The target was the peptidase S24/S26A/S26B/S26C domain-containing protein from Clostridia.

Target sequence: MDGKKRVKLEELLPIIEEKLSAGGTVVLPITGTSMLPLLVAGRDKVTLKSAVLPLEKDAIPFYRRDDGAFVLHRKVGEDENGYVMCGDNQWVREHGITDKNIIGEVAFITRKGKTFSVGSRRYRLYVKLWKFLFPVRKYIVKIRGKLGK

Starting binder sequence: QDVEFDPEVFKSFLEVIIDLYKQGNPNARELYERFAKIVERAAKDDKEREKLKEAYEYLLKKAKEQ

Modelled complex:
Amino acid sequence: MDGKKRVKLEELLPIIEEKLSAGGTVVLPITGTSMLPLLVAGRDKVTLKSAVLPLEKDAIPFYRRDDGAFVLHRKVGEDENGYVMCGDNQWVREHGITDKNIIGEVAFITRKGKTFSVGSRRYRLYVKLWKFLFPVRKYIVKIRGKLGK
Amino acid sequence: QDVEFDPEVFKSFLEVIIDLYKQGNPNARELYERFAKIVERAAKDDKEREKLKEAYEYLLKKAKEQ
């Protein structure tokens, strides 16, 4: 609280947008828990590129909700109101995200110091398995939380 | 939504700005100046400011390599 200043991600956004609009990439450290087990805060990073719109199946956009919150979650579906999003560590779906909300999308993941593209076979296998396990995801997430106490 | 001011966060974004500079991006100077103000506001004491200077000096040294 006192003695530390936090930098609003909003203030960094112009730097992100300029790099992406120039056709480049930006590396972001992971700071939350919503993309567990894939991405661990403090350990892992993602590399963003300009989003390919409309978003492909299972893409991980970096987006800004209408209330201003920045989010890095997986596209898990679509409906008449736009993209349906859900973090890998979550089981409640978010609706109403559209192209206007998208800042960029993950092209590479650096996990435990090893970098791979979102097109790699091992990553795609993780995605298929984790989606298959969705009915029991709530239990997996809760058990992992207890073991991390 | 806040990002805790962190040398790794600082280094990552400074590298982006340096790359934009090397590419001749017309906005790079403005982005650097904006980032410098963010850093100045975020550092709470001379100790944190010194850590950020170390990260900056390191990146400058790498950028000066020919």

All structures and effects described here were computed, and none was measured by experiment.

## Mutant 1

The binder first received p.Leu20Phe and p.Ile38Leu. Leu20, in its first helix, had rested against target Glu18 and Lys19, and Ile38, in its second, against target Val7 and Glu11. When both mutations were applied, predicted contact with the target weakened. No reliable binding arrangement emerged, so it remained open whether the bulkier ring or the altered branching was at fault. The starting design remained the parent sequence.

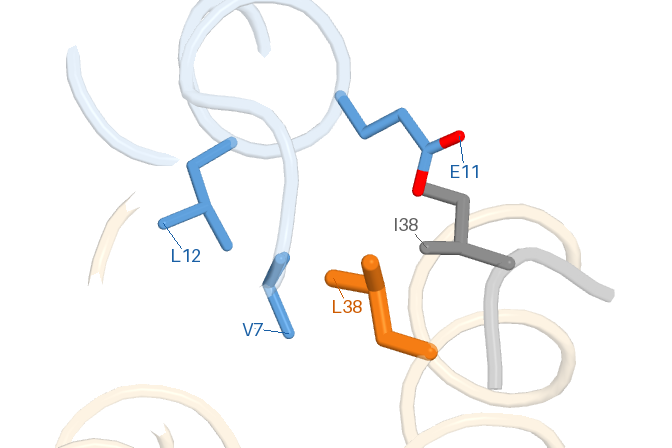
The p.Ile38Leu site, with the old side chain in gray, the new one in orange, and target Val7, Glu11 and Leu12 in blue. Only one of the repeated predictions is pictured each time, with dashes for its possible hydrogen bonds; the text goes by what most predictions agree on, which may be fewer bonds.

## Mutant 2

The mutations p.Asp2His and p.Glu4Arg lay in the binder's N-terminal strand. Asp2 had touched target Arg6 and formed a salt bridge with Lys8, while Glu4 only grazed target Lys4 and Arg6. The pair was expected to leave binding about as it was. His2 lay against target Arg6, Val7 and Lys8, and Arg4 brushed Lys5 and Arg6, so added packing may have offset the lost salt bridge. Neither mutation was kept.

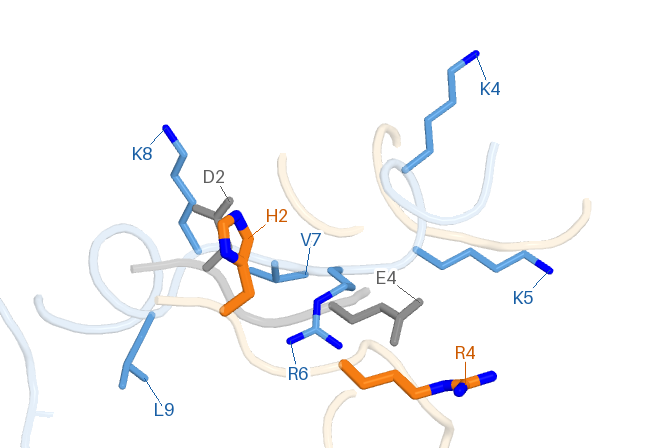
The p.Asp2His and p.Glu4Arg sites beside target Lys4 to Leu9.

## Mutant 3

In the second helix, p.Asn27Lys replaced a hydrogen-bond partner of target Glu18, and p.Ile38Phe replaced the side chain covering target Val7 and Glu11. What happened to predicted binding was that it went down. The binder could not be placed with confidence. Although lysine could in principle pair with glutamate, its length, or the width of phenylalanine, may have fitted poorly. The parent sequence was retained.

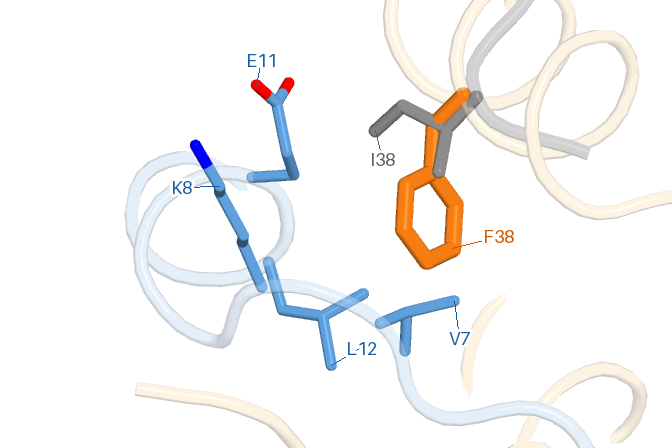
The p.Ile38Phe site with target Val7, Lys8, Glu11 and Leu12.

## Mutant 4

This mutant combined p.Phe13Ile and p.Leu20Phe in the first helix. Phe13 had sat among target Leu12, Ile15, Ile16 and Leu28, and Leu20 against target Glu18 and Lys19. Following these mutations, the modelled complex was less stable. Its geometry was uncertain, but isoleucine plausibly filled the hydrophobic patch less completely than an aromatic ring, and Phe20 may also have contributed. Both were discarded.

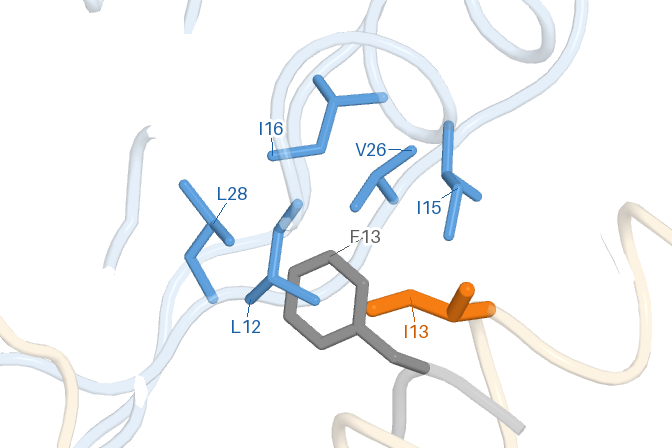
The p.Phe13Ile site among target Leu12, Ile15, Ile16, Val26 and Leu28.

## Mutant 5

Here p.Ala42Val and p.Lys47Pro were examined. Ala42, in the second helix, had only just reached target Lys5 and Val7, and Lys47, in the third, had no persistent target contact. Predicted binding was enhanced. Val42 now leaned on target Lys5, Pro47 stayed clear of the target, and binder Glu8 gained a salt bridge to target Lys45. Valine may have filled a small gap, although an indirect effect of proline was also possible. This mutant became the parent sequence.

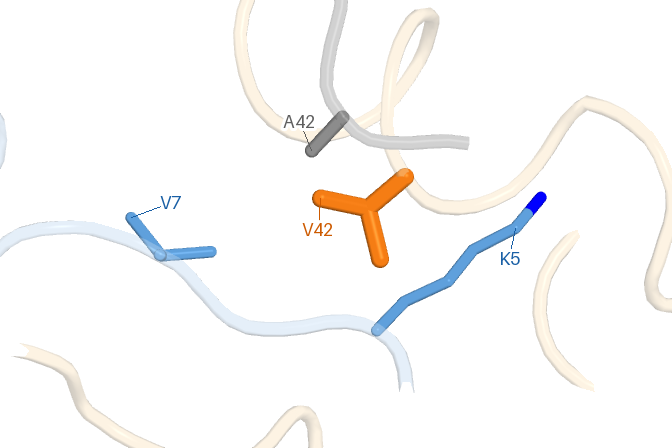
The p.Ala42Val site beside target Lys5 and Val7.

## Mutant 6

The next mutations were p.Asp2Glu and p.Phe13Ile. In the current parent sequence, Asp2 made a backbone hydrogen bond to target Arg6 and salt bridges to Arg6 and Lys8, while the contacts of Phe13 also included target Val26. The variant showed greatly reduced predicted binding and no dependable placement. Because glutamate preserved the charge and Ile13 had already accompanied a loss, removal of the ring seemed the likelier cause. Neither was carried forward.

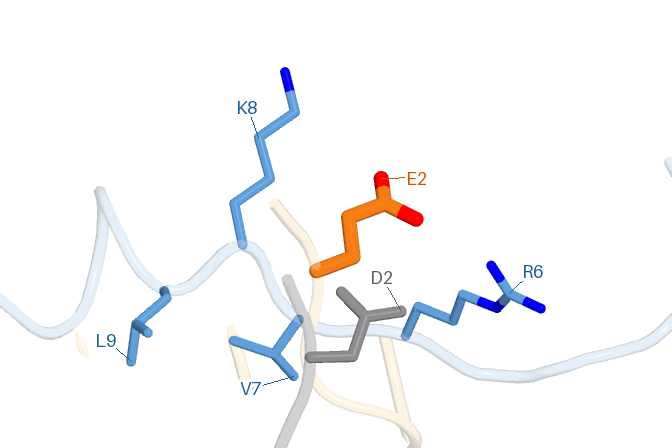
The p.Asp2Glu site beside target Arg6, Val7, Lys8 and Leu9.

## Mutant 7

This mutant carried p.Val3Ala, p.Glu4Met, p.Ile38Tyr and p.Arg49Gln. Val3 had paired its backbone with target Val7 and touched Leu9 and Pro29, and Glu4 had lain against target Arg6. Ile38 covered target Val7 and Glu11, while Arg49, in the third helix, skimmed target Gly3 and Lys5. When these mutations were applied, predicted contact weakened sharply, leaving no trustworthy complex. A cavity at position 3 or crowding at 38 could have explained this, but the effects were inseparable. All were rejected.

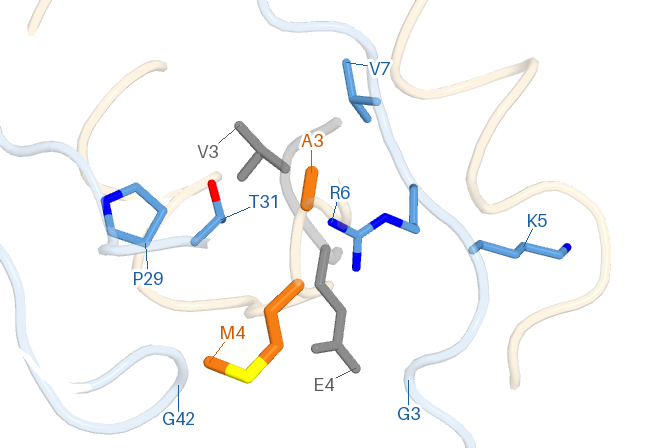
The p.Val3Ala and p.Glu4Met sites, superimposed on the parent's pose, near target Lys5, Arg6, Val7, Pro29 and Thr31.

## Mutant 8

The mutation p.Leu31Ala was paired with p.Arg49Lys. Leu31, in the second helix, had covered target Pro14, Ile15 and Glu18, whereas Arg49 made only glancing contact with target Gly3 and Lys5. The pair was expected to weaken binding. Ala31 scarcely reached target Ile15, and Lys49 had no lasting contact. Binder Phe10 and Ile17 also lost their packing on target Val7 and Ile15, respectively. New contacts from binder Glu4, Phe5 and Ser12 apparently did not compensate for this reduced hydrophobic cover, and the parent sequence stood.

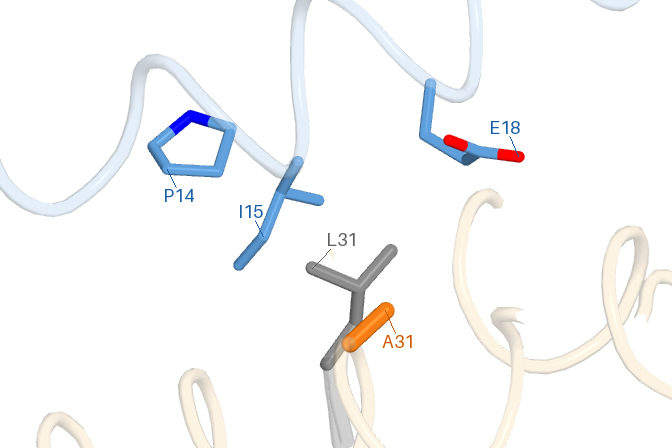
The p.Leu31Ala site facing target Pro14, Ile15 and Glu18.

## Mutant 9

In the second helix, p.Leu31Thr altered the residue over target Pro14, Ile15 and Glu18, and p.Arg41Tyr replaced the salt-bridge partner of target Glu11. Predicted binding went down steeply, and the binder found no well-defined position. Threonine, like alanine, was probably too short to replace leucine, and tyrosine could not supply a positive charge. The mutant was set aside.

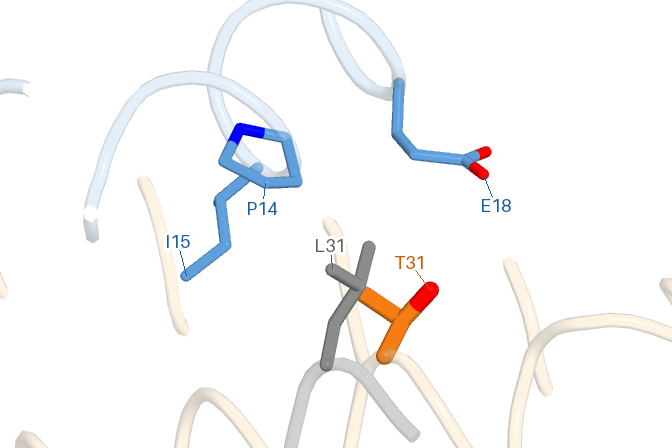
The p.Leu31Thr site facing target Pro14, Ile15 and Glu18.

## Mutant 10

This mutant combined p.Val3Ile and p.Asn25Asp. Val3 had paired with the backbone of target Val7 and touched Leu9 and Pro29, while the loop residue Asn25 had hydrogen-bonded to target Glu18. Following the mutations, the modelled complex was more stable. Ile3 kept the earlier contacts and also reached target Leu12 and Thr31. Asp25 still touched target Glu18 but placed a like charge beside it, so fuller packing by isoleucine was the more plausible source of the gain. Both entered the parent sequence.

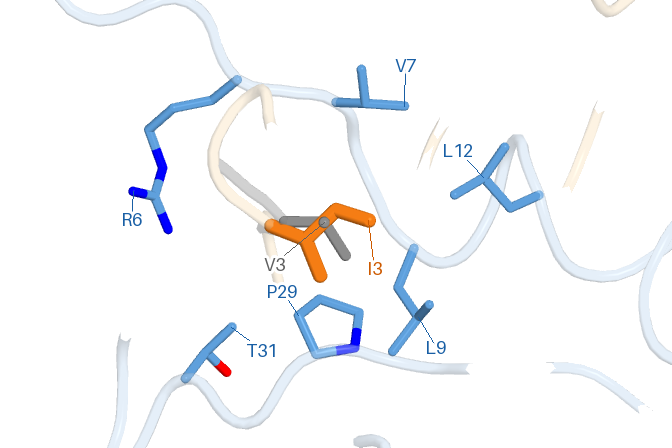
The p.Val3Ile site with target Val7, Leu9, Leu12, Pro29 and Thr31.

## Mutant 11

Here p.Phe35His and p.Val42Leu, both in the second helix, were examined. Phe35 had rested on target Ile15, and Val42 on target Lys5. Predicted binding was greatly diminished, and no credible docking was obtained. A polar imidazole was probably a poor partner for isoleucine, and leucine may have been too long for the space beside target Lys5. The parent sequence was unchanged.

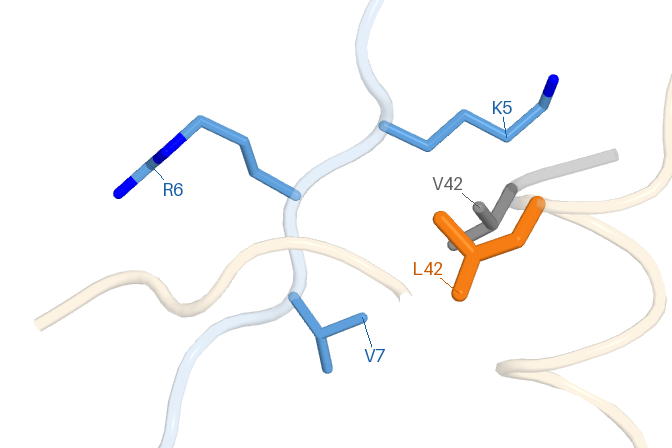
The p.Val42Leu site beside target Lys5, Arg6 and Val7.

## Mutant 12

The mutations p.Gln1Asn and p.Arg49Ile lay far apart in the sequence. Gln1 had paired its backbone with target Leu9, and both touched target Phe70 and hydrogen-bonded to its backbone. Arg49 by now lay against target Lys5. The variant showed greatly improved predicted binding. Asn1 made the same contacts as glutamine, and Ile49 made no consistent ones. Binder Asp6 lost a salt bridge to target Lys45, and binder Val42 its packing on target Lys5. The contacts thus did not explain the gain, though removing a positive charge near the target's basic N-terminus may have helped. This mutant became the parent sequence.

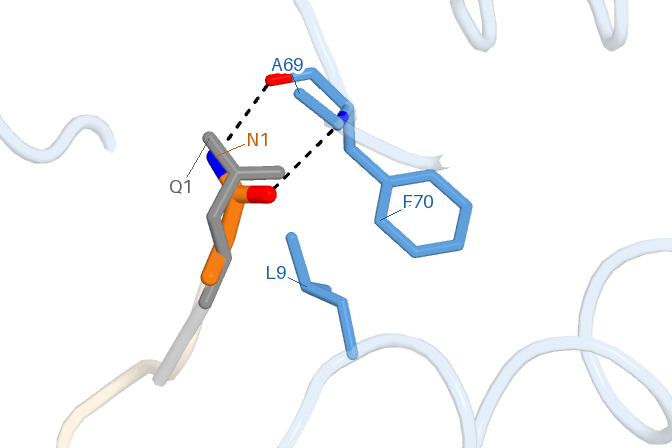
The p.Gln1Asn site with target Leu9, Ala69 and Phe70.

## Mutant 13

The mutation p.Phe5Asp was combined with p.Ile38Trp. Phe5, just past the binder's strand, had paired its backbone with target Lys5 and lain against Lys5 and Val7, while Ile38 contacted target Val7 and Glu11. When these mutations were applied, predicted contact weakened markedly, and the binding mode was unresolved. Placing a charge on one side of target Val7 and a bulky indole on another may have spoiled its burial. Neither was retained.

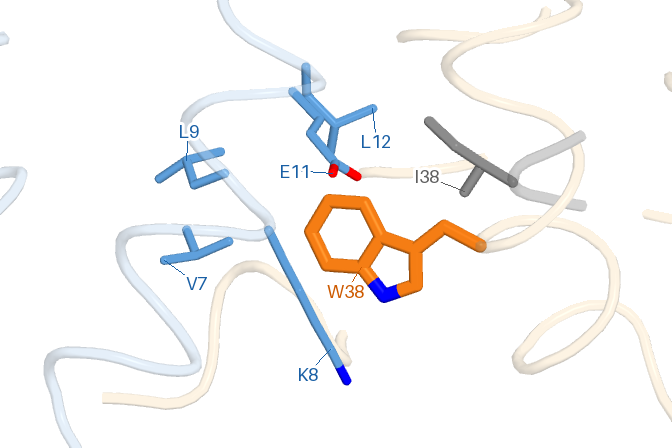
The p.Ile38Trp site with target Val7, Lys8, Leu9, Glu11 and Leu12.

## Mutant 14

This mutant carried p.Asn1Glu and p.Leu20Arg. Asn1 had engaged target Leu9 and Phe70, and Leu20 had lain across target Glu18 and Lys19. The pair was expected to weaken binding severely. No convincing complex was modelled. Glutamate may have been unwelcome beside target Phe70, or arginine may have lost the close fit of leucine while approaching the positive charge of target Lys19. Both were dropped.

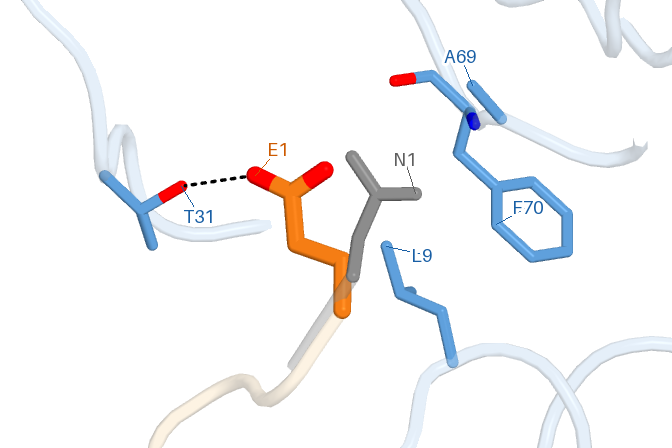
The p.Asn1Glu site with target Leu9, Thr31, Ala69 and Phe70.

## Mutant 15

The next pair was p.Glu4Phe and p.Val42Glu. In the current parent sequence, Glu4 formed a salt bridge with target Lys4, and Val42 lightly touched target Lys5 and Arg6. Predicted binding fell substantially. Phe4 lay against target Lys4 and Arg6, and Glu42 against target Lys5 and Val7 without forming a salt bridge. Binder Asp2 lost its backbone hydrogen bond to target Arg6 and its packing on Lys8, and binder Ile3 lost side-chain contact with target Val7, suggesting a loosened strand pairing. The parent sequence was kept.

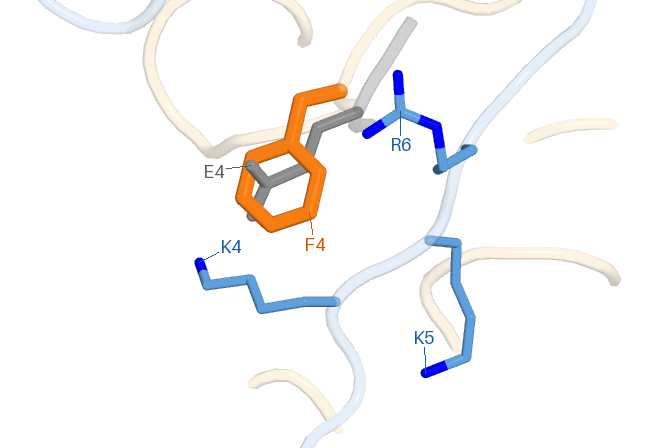
The p.Glu4Phe site beside target Lys4, Lys5 and Arg6.

## Mutant 16

In the first helix, p.Glu8Val replaced the salt-bridge partner of target Lys45, and p.Phe13Leu replaced the ring among target Leu12, Ile15, Ile16, Val26 and Leu28. Following these mutations, the modelled complex was much less stable, and its arrangement was doubtful. Leucine, like isoleucine, may have underfilled the patch, with the lost charge pair adding to the cost. The mutant was not pursued.

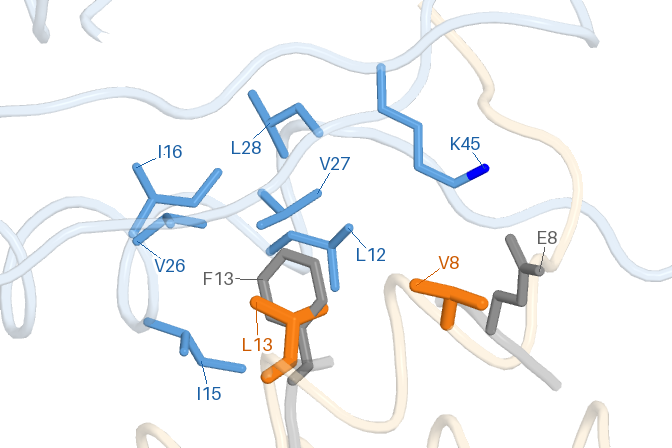
The p.Phe13Leu and p.Glu8Val sites with target Leu12, Ile15, Ile16, Val26, Leu28 and Lys45.

## Mutant 17

Here p.Asn1Ser, p.Asp2Ser, p.Glu4Pro and p.Ser12Asn were examined. Asn1 had engaged target Leu9 and Phe70, Asp2 had lain along target Arg6 to Lys8, Glu4 had paired with target Lys4, and Ser12 had grazed target Val27. Predicted binding was enhanced. Ser1 preserved the contacts of asparagine, and Ser2 kept the backbone hydrogen bond to target Arg6 while adding another to that residue. Pro4 brushed target Lys5, Arg6, Pro29 and Thr31, and Asn12 still only grazed target Val27. Binder Phe5 and Glu8 gained packing on target Arg6 and Lys45, respectively. Small polar residues and a rigid proline may have seated the strand better, although no single mutation could be credited. All entered the parent sequence.

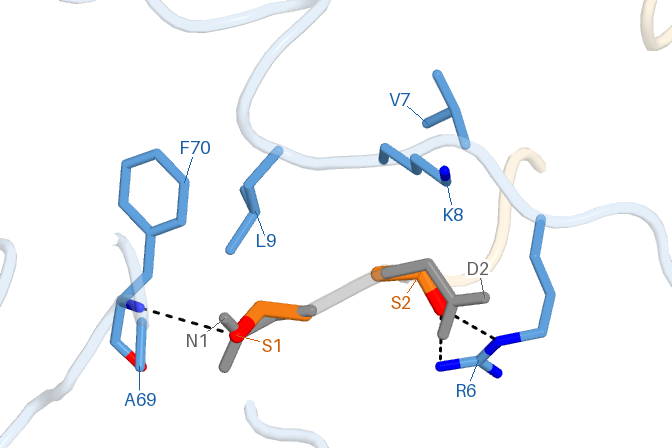
The p.Asn1Ser and p.Asp2Ser sites with target Arg6 to Leu9, Ala69 and Phe70.

## Mutant 18

The mutations p.Ser2Trp and p.Phe5Trp lay near the binder's N-terminus. Ser2 had hydrogen-bonded to target Arg6, and Phe5 had paired with the backbone of target Lys5 while covering Arg6 and Val7. The variant showed greatly reduced predicted binding. Trp2 lay along target Arg6, Val7 and Lys8 without those hydrogen bonds. Trp5 kept its backbone pairing but rested only on target Lys5. The added bulk apparently could not replace the polar bonds and the lost cover of target Val7. Both were rejected.

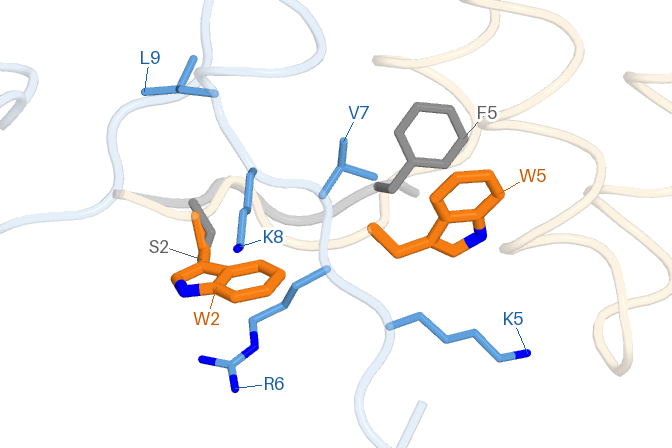
The p.Ser2Trp and p.Phe5Trp sites along target Lys5 to Leu9.

## Mutant 19

This mutant combined p.Ile3Leu and p.Arg41Val. Ile3 had paired with the backbone of target Val7 and nestled among Val7, Leu9, Leu12, Pro29 and Thr31, while Arg41 formed a salt bridge with target Glu11. When these mutations were applied, predicted contact weakened greatly, and the binder's position became uncertain. Leucine lacked the β-branching that favors strands, and valine removed the charge pair, so either could have been responsible. Neither was adopted.

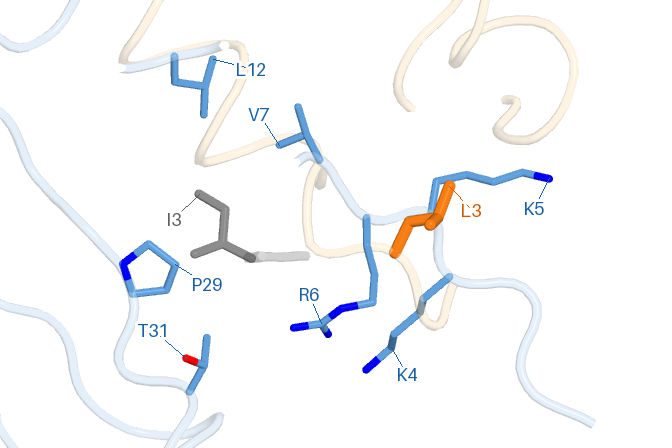
The p.Ile3Leu site, superimposed on the parent's pose, near target Val7, Leu12, Pro29 and Thr31.

## The final design

Mutant 17 was the best design overall, with a confidently modelled interface and far better predicted binding than the start. It carried p.Gln1Ser, p.Asp2Ser, p.Val3Ile, p.Glu4Pro, p.Ser12Asn, p.Asn25Asp, p.Ala42Val, p.Lys47Pro and p.Arg49Ile.

Final binder sequence: SSIPFDPEVFKNFLEVIIDLYKQGDPNARELYERFAKIVERVAKDDPEIEKLKEAYEYLLKKAKEQ

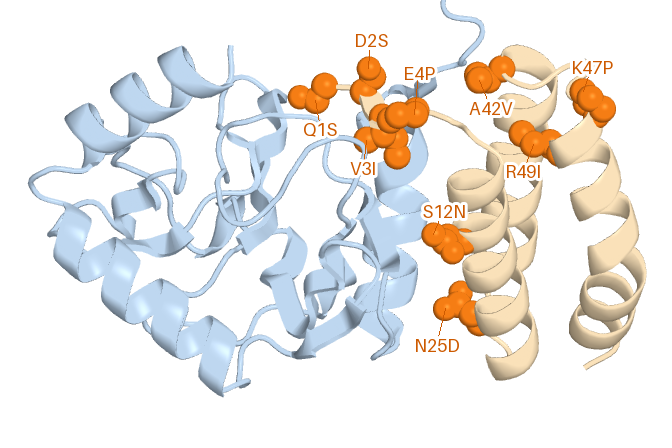
The whole final complex, with the target in pale blue, the binder in pale orange, and side chains that differ from the start as orange spheres.

Because mutations always came in combination, preferences at single positions were inferences. The predictions favored a binder strand whose positions 1, 3 and 5 paired with the backbones of target Leu9, Val7 and Lys5. This segment fared best with small polar residues at 1 and 2, β-branched isoleucine at 3, proline at 4 and phenylalanine at 5. On the helices, the predictions favored an aromatic ring at binder position 13, in the patch around target Leu12, Ile15 and Leu28, with Leu31 and Phe35 also covering target Ile15. Medium-sized aliphatic residues suited binder positions 20 (leucine), 38 (isoleucine) and 42 (valine). Around this core, binder Glu8, Asp19 and Arg41 paired with target Lys45, Lys19 and Glu11, and binder Asn27 hydrogen-bonded to target Glu18, although Asp19 was never varied.

The predictions argued against smaller side chains at binder positions 13 and 31, aromatic rings at 20 and 38, and tryptophans at 2 and 5. They likewise disfavored introducing charge at 1, 5, 20 or 42, and removing it from 8 or 41.